# Designing a minibinder against a VapC family toxin

The target is a type II toxin-antitoxin system VapC family toxin from an Alphaproteobacteria bacterium.

Target sequence: MRLLVDTHALLWWLTDNPRLSYAAEAAIADPDNDVFVSACIGYEIAYKQRLGRLPALPESLTRRLEREGIGAMPVSLGHALAAAALPGPHRDPWDRIMMAQALAEHCHVVTVDRVFADYNVPVLW

Starting binder: MRRARWARWLRYANQGPPLTPEEVEKAEAKLDKYREKREAGTLTPEDQKDYDETMGRVLAYYRQ

Every structure and outcome here comes from computation, and none has been measured.

## Step 1

Problem: Binder Asp32, in helix 2, hydrogen-bonds to and packs against target Tyr22. Met55, in helix 3, touches target Tyr22 and Glu25. What does D32R/M55P do?

Solution: The variant ranks worse, and the starting binder remains the working design. No reliable pose emerges. Proline may disrupt helix 3, and arginine may be too long beside Tyr22, but their effects cannot be separated.

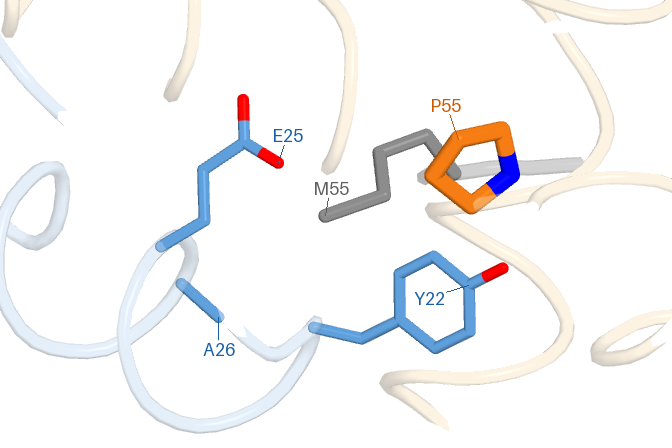
M55P near target Tyr22, Glu25 and Ala26, with the old side chain gray, the new one orange and target residues blue, as in all close-ups. Only one of the repeated predictions is pictured each time, with dashes for its possible hydrogen bonds; the text goes by what most predictions agree on, which may be fewer bonds.

## Step 2

Problem: Binder Arg5, in helix 1, lies against target Trp13, hydrogen-bonds to its backbone and forms salt bridges with Asp16 and Glu25. Binder Glu28 and Met55 both touch target Tyr22. How does R5L/E28V/M55F fare?

Solution: It underperforms in silico and is dropped. Its placement is uncertain, though leucine cannot pair with acids as arginine does, which may contribute.

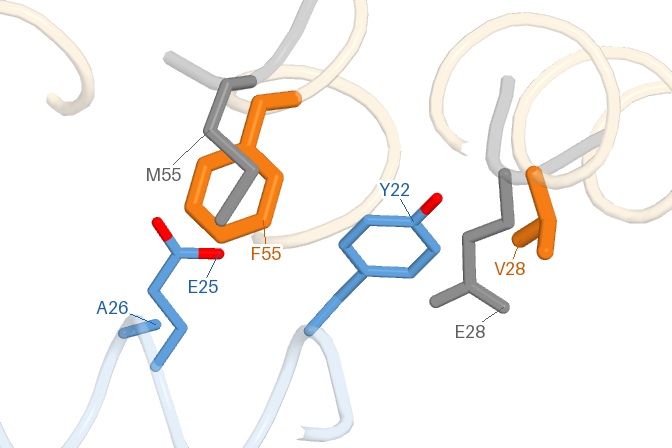
M55F and E28V beside target Tyr22, Glu25 and Ala26.

## Step 3

Problem: Binder Arg35, in helix 2, hydrogen-bonds to the backbone of target Pro18 and Leu20, packs against Pro18 and Tyr22, and pairs with Glu25. Binder Arg63, in helix 3, pairs with target Asp30 and Asp32. What follows from R35I/R63N?

Solution: This is a poorer predicted binder, so both arginines stay. The model finds no convincing pose, plausibly because positive charges facing target acids are gone.

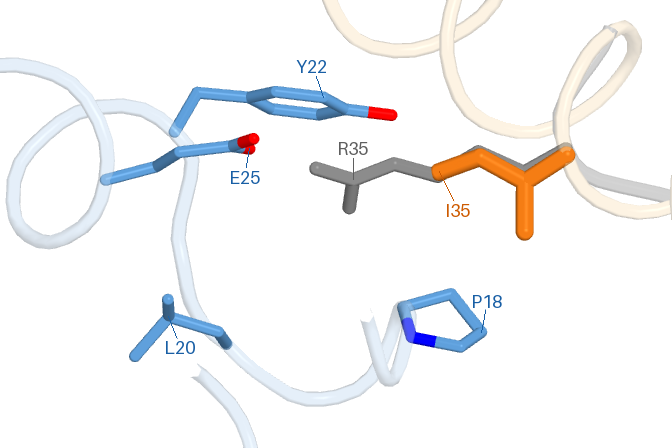
R35I, overlaid on the earlier design's pose, with target Pro18, Leu20, Tyr22 and Glu25.

## Step 4

Problem: Binder Arg2, in helix 1, nestles among target Trp13, Ile28, Ala29, Val35 and Glu68, hydrogen-bonding to the backbone of Ile28, Asp30, Asn33 and Gly69. Binder Arg5 reaches target Trp13, Asp16 and Glu25, while Glu39 grazes target Pro18. Where does R2H/R5Y/E39A rank?

Solution: It ranks about level and is not adopted. His2 touches only target Glu68, and Tyr5 and Ala39 make no lasting contact. The pose shifts, however, and binder Met1 now meets target Trp13 and Asp16, with a backbone hydrogen bond to Trp13. That may offset the losses.

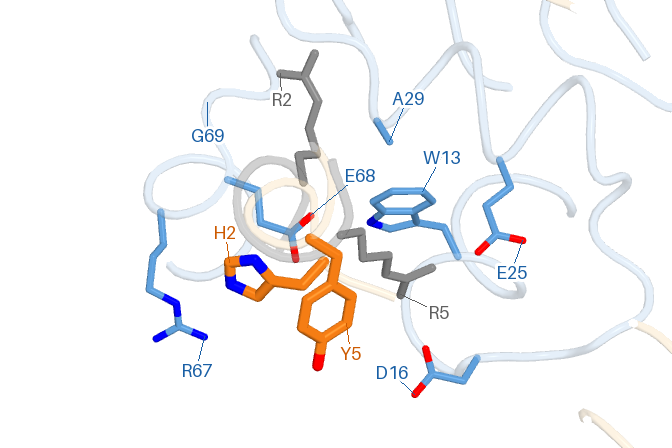
R2H and R5Y among target Trp13, Asp16, Glu25 and Glu68.

## Step 5

Problem: Binder Trp9, in helix 1, rests on target Glu25 and Ala29. Binder Glu28 touches target Tyr22, and Leu59, in helix 3, touches target Ala26. What about W9Y/E28K/L59F?

Solution: The modelled interface improves, making this the working design. Tyr9 hydrogen-bonds to target Glu25, Lys28 still touches Tyr22, and Phe59 covers Glu25 and Ala26. Binder Arg63 also gains packing on target Asp30. A hydroxyl for the acid and a broad ring over the small alanine could both help.

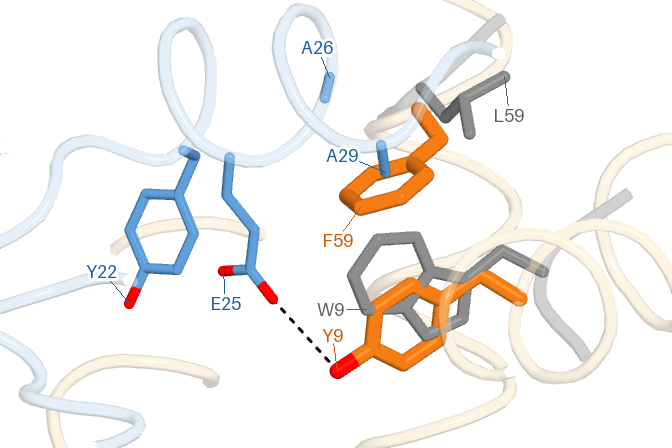
L59F and W9Y with target Tyr22, Glu25, Ala26 and Ala29.

## Step 6

Problem: Binder Lys28, Leu31 and Arg35 line helix 2 against target Tyr22, and Arg35 also engages Pro18 and Glu25. How does K28M/L31V/R35F compare?

Solution: It ranks far worse and is discarded, with no dependable pose. As in step 3, position 35 becomes hydrophobic, so losing its polar bonds is a reasonable suspect, though other edits accompany it both times.

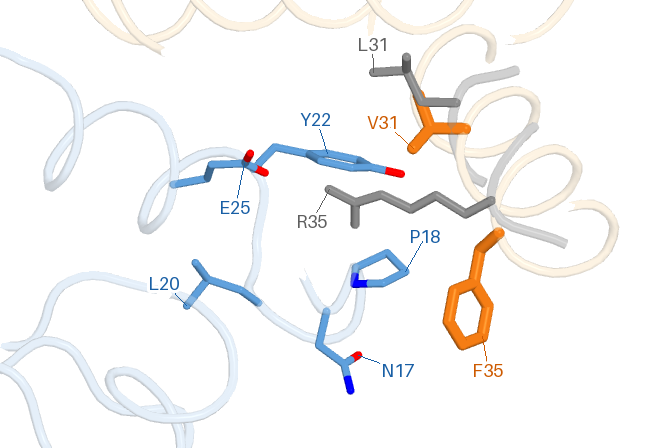
R35F and L31V near target Pro18, Leu20, Tyr22 and Glu25.

## Step 7

Problem: Binder Met1 leans on target Arg67, and its backbone hydrogen-bonds to Glu68. Binder Asp50, in helix 3, has no regular target contact. What comes of M1S/D50E?

Solution: The pair outperforms the working design in silico and is kept. Ser1 only brushes target Trp13 and Glu68, and Glu50 stays clear. Binder Glu39 gains packing on target Pro18 and Tyr62 on Ala26, while binder Trp6 loses target Asp30. Perhaps the smaller first residue lets the binder settle differently.

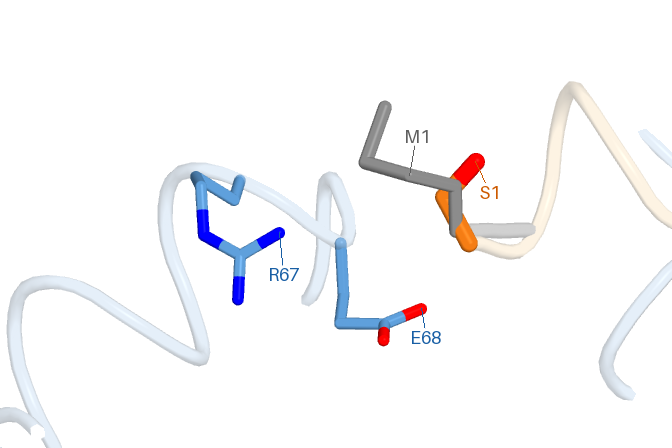
M1S beside target Arg67 and Glu68.

## Step 8

Problem: Binder Trp6, in helix 1, sits against Pro31 in a target loop. What does W6F do alone?

Solution: The result is a far better predicted binder and becomes the working design. Phe6 touches the same proline, so the contacts do not explain the gain, although it belongs to this edit. Aromatic rings pack well on proline, and the smaller ring may fit more comfortably.

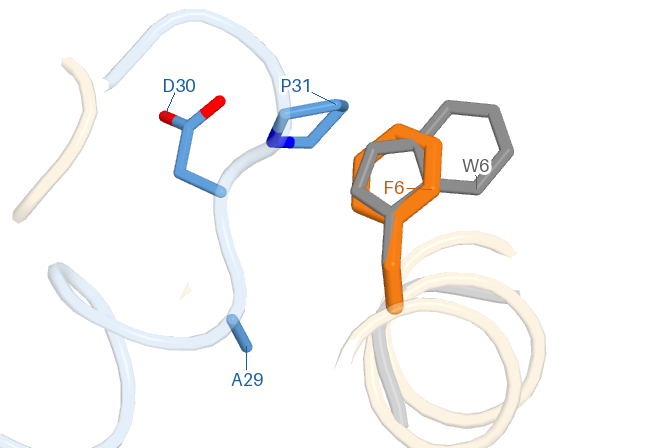
W6F with target Ala29, Asp30 and Pro31.

## Step 9

Problem: Neither binder Glu36, in helix 2, nor Thr54, in helix 3, keeps in contact with the target. Does E36A/T54I matter?

Solution: The variant ranks better, and both edits carry forward. The new residues also stay off the target, so any explanation is indirect. They may steady the binder's helices, or removing an acid may suit this acidic site.

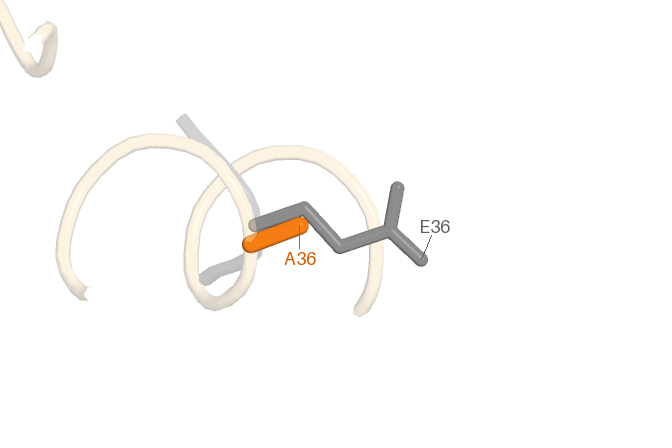
E36A, with no target residue near enough to draw.

## Step 10

Problem: The binder's own Glu25 and Lys30, in helix 2, likewise lack steady target contacts. Does E25A/K30R matter?

Solution: The ranking hardly moves, and the working design stands. Neither replacement engages the target, and both suit a helix, which probably explains the tolerance.

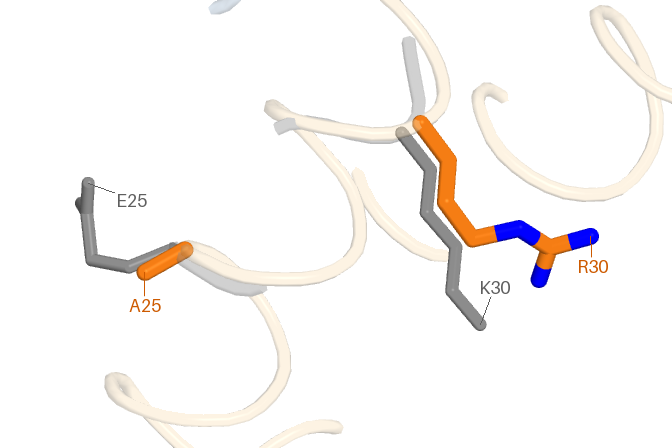
Binder edits E25A and K30R, with no target residue close enough to show.

## Step 11

Problem: Binder Arg2 now packs among target Trp13, Ile28, Val35, Glu68 and Ile70, with its hydrogen bonds to the target backbone intact. Binder Arg38 just reaches target Asp16. What is the effect of R2K/R38K?

Solution: The modelled interface deteriorates sharply, and the edits are rejected. Lys38 still grazes target Asp16. Lys2 keeps Trp13, Ile28 and its own backbone bond to Glu68, but loses the bonds to Ile28, Asp30, Asn33 and Gly69. Charge alone seems insufficient in this pose: arginine's flat guanidinium group can bridge carbonyls that lysine's amine does not.

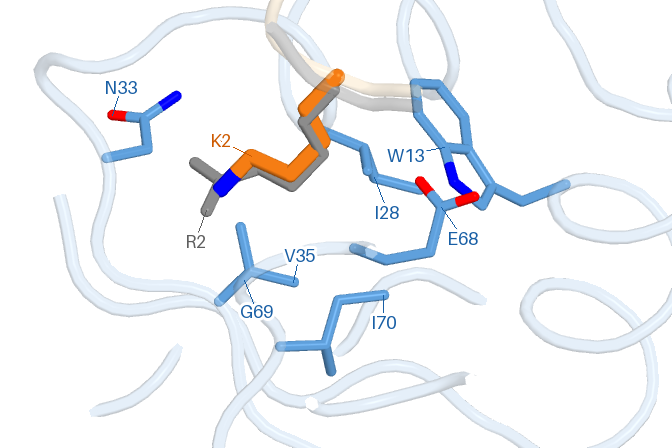
R2K among target Trp13, Ile28, Asn33, Val35, Glu68, Gly69 and Ile70.

## Step 12

Problem: Binder Glu39, in helix 2, rests against target Pro18. What happens with E39Q?

Solution: Predicted binding is essentially unchanged, so Glu39 stays. Glutamine makes the same contact, suggesting that charge matters little here.

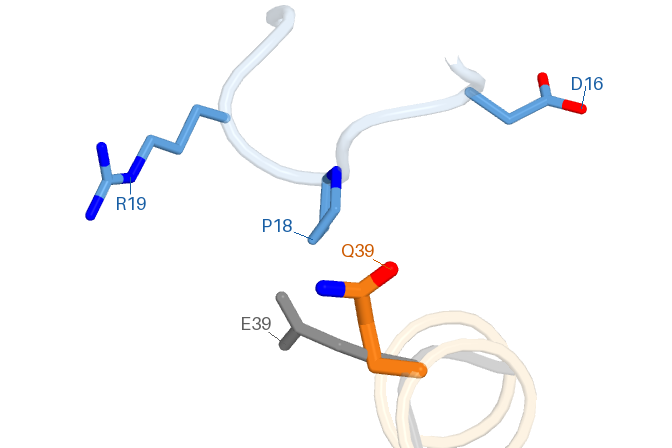
E39Q near target Asp16, Pro18 and Arg19.

## Step 13

Problem: In helix 1, binder Arg3 skims target Arg67, and Phe6 lies on target Pro31. How does R3E/F6M perform?

Solution: It underperforms badly in silico and is set aside. Glu3 has no stable contact, Met6 still touches target Pro31, and binder Arg2 loses target Ile70. Flexible methionine may support the proline less well than a compact ring, or the charge reversal may unsettle neighboring Arg2.

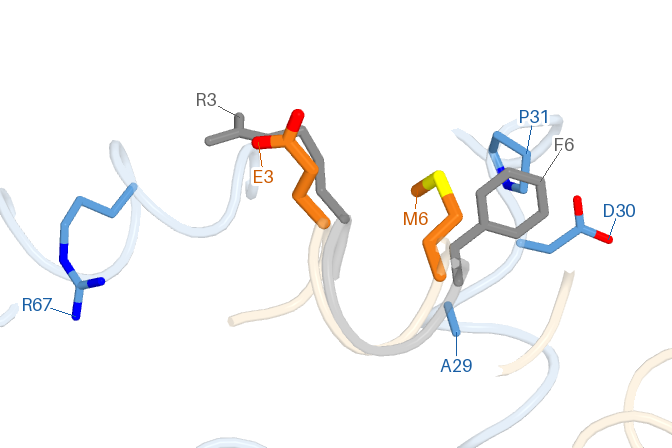
F6M and R3E with target Ala29, Asp30, Pro31 and Arg67.

## Step 14

Problem: Binder Gln15 lies in a loop, without sustained target contact. What does Q15R bring?

Solution: The variant ranks about the same and is not kept. Arg15 finds no partner either, so the added charge apparently offers little here.

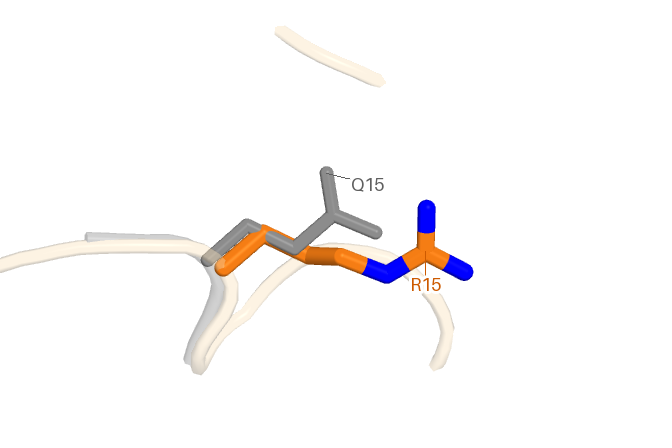
Q15R, with no target residue within drawing range.

## Step 15

Problem: Binder Arg2 fills the pocket by target Trp13 and Ile28, Leu31 touches target Tyr22, and Arg35 engages target Pro18, Leu20, Tyr22 and Glu25. Where does R2L/L31F/R35Y land?

Solution: It is a much poorer predicted binder, leaving the working design in place. No trustworthy pose is found. Removing both arginines' hydrogen-bond networks is the likely cause, although the larger Phe31 could also crowd target Tyr22.

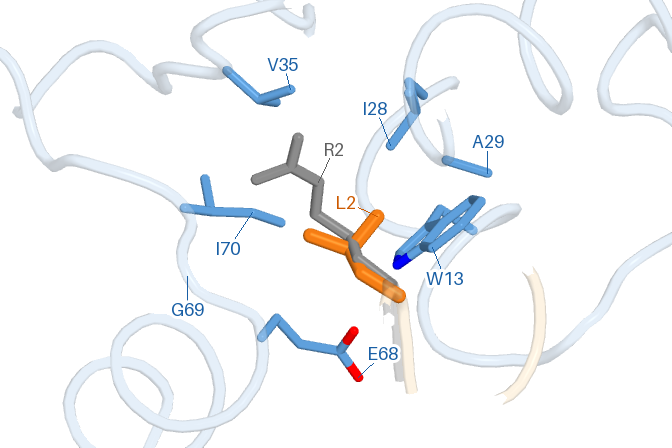
R2L amid target Trp13, Ile28, Val35, Glu68 and Ile70.

## Step 16

Problem: Binder Arg5 engages target Trp13, Asp16 and Glu25, while Tyr9 packs against and hydrogen-bonds to that same Glu25. What results from R5W/Y9F?

Solution: The modelled interface deteriorates, so neither edit is retained. Trp5 packs on target Trp13, Glu25 and Ala29 and hydrogen-bonds to Glu25, but the salt bridges vanish and Phe9 loses steady contact. Binder Arg35 also loses its bond to target Leu20, and Glu39 its packing on Pro18. Extra aromatic surface apparently cannot make up for these losses.

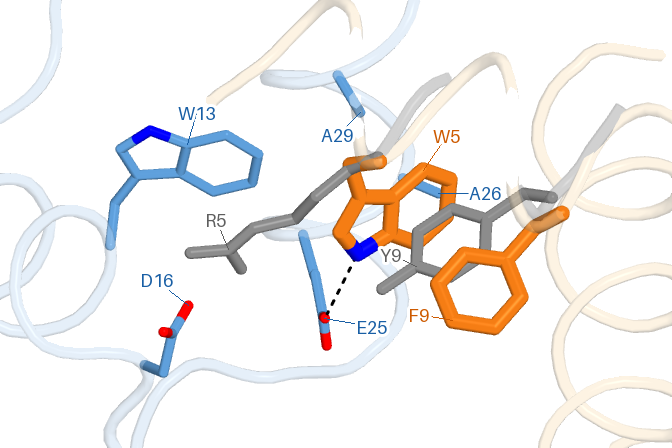
R5W and Y9F with target Trp13, Asp16, Glu25 and Ala29.

## Step 17

Problem: Binder Glu25, in helix 2, and Pro45 and Glu53, in helix 3, make no persistent target contacts. What does E25A/P45A/E53K change?

Solution: The ranking holds roughly steady, and the working design is unchanged. The replacements also remain off the interface, which probably explains the indifference.

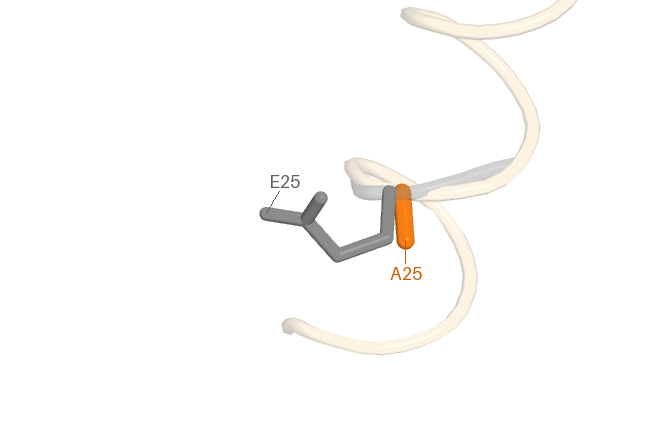
Binder edit E25A, with no target residue nearby to draw.

## What this target wants

The best design comes from step 9 and carries M1S/W6F/W9Y/E28K/E36A/D50E/T54I/L59F. It ranks far better than the start, and its interface is confidently predicted.

Final binder: SRRARFARYLRYANQGPPLTPEEVEKAKAKLDKYRAKREAGTLTPEDQKEYDEIMGRVFAYYRQ

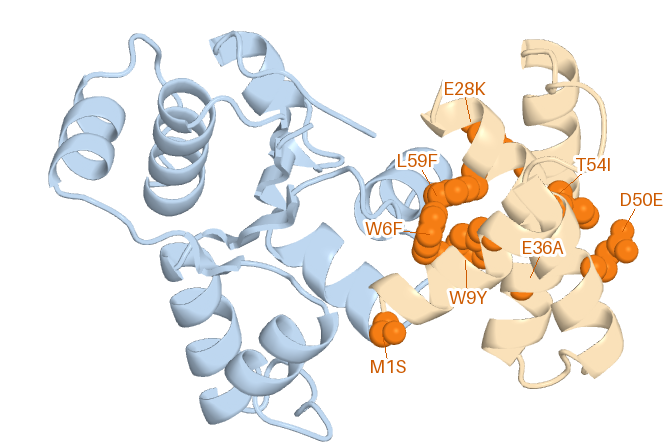
The final complex, with the target pale blue, the binder pale orange and side chains that differ from the start as orange spheres.

The predictions favor arginines where the target offers acids and backbone carbonyls. Binder Arg2 fills the pocket by target Trp13 and Ile28, Arg5 pairs with Asp16 and Glu25, Arg35 links the Pro18 loop to Glu25, and Arg63 meets Asp30 and Asp32. These were only replaced alongside other edits, so their individual importance is inferred.

They also favor well-sized rings: Phe6 on target Pro31, the clearest single gain, Tyr9 donating a hydrogen bond to Glu25, and Phe59 over Ala26. Binder Lys28, Leu31, Asp32, Met55 and Tyr62 enclose target Tyr22, supplying nonpolar packing and, from Asp32, hydrogen bonds.

The models argue against trading the interface arginines for hydrophobic residues, against lysine at binder position 2, tryptophan or possibly methionine at 6, and probably proline within helix 3 at 55. Binder positions 15, 25, 30, 39, 45 and 53 appear tolerant of the edits tried.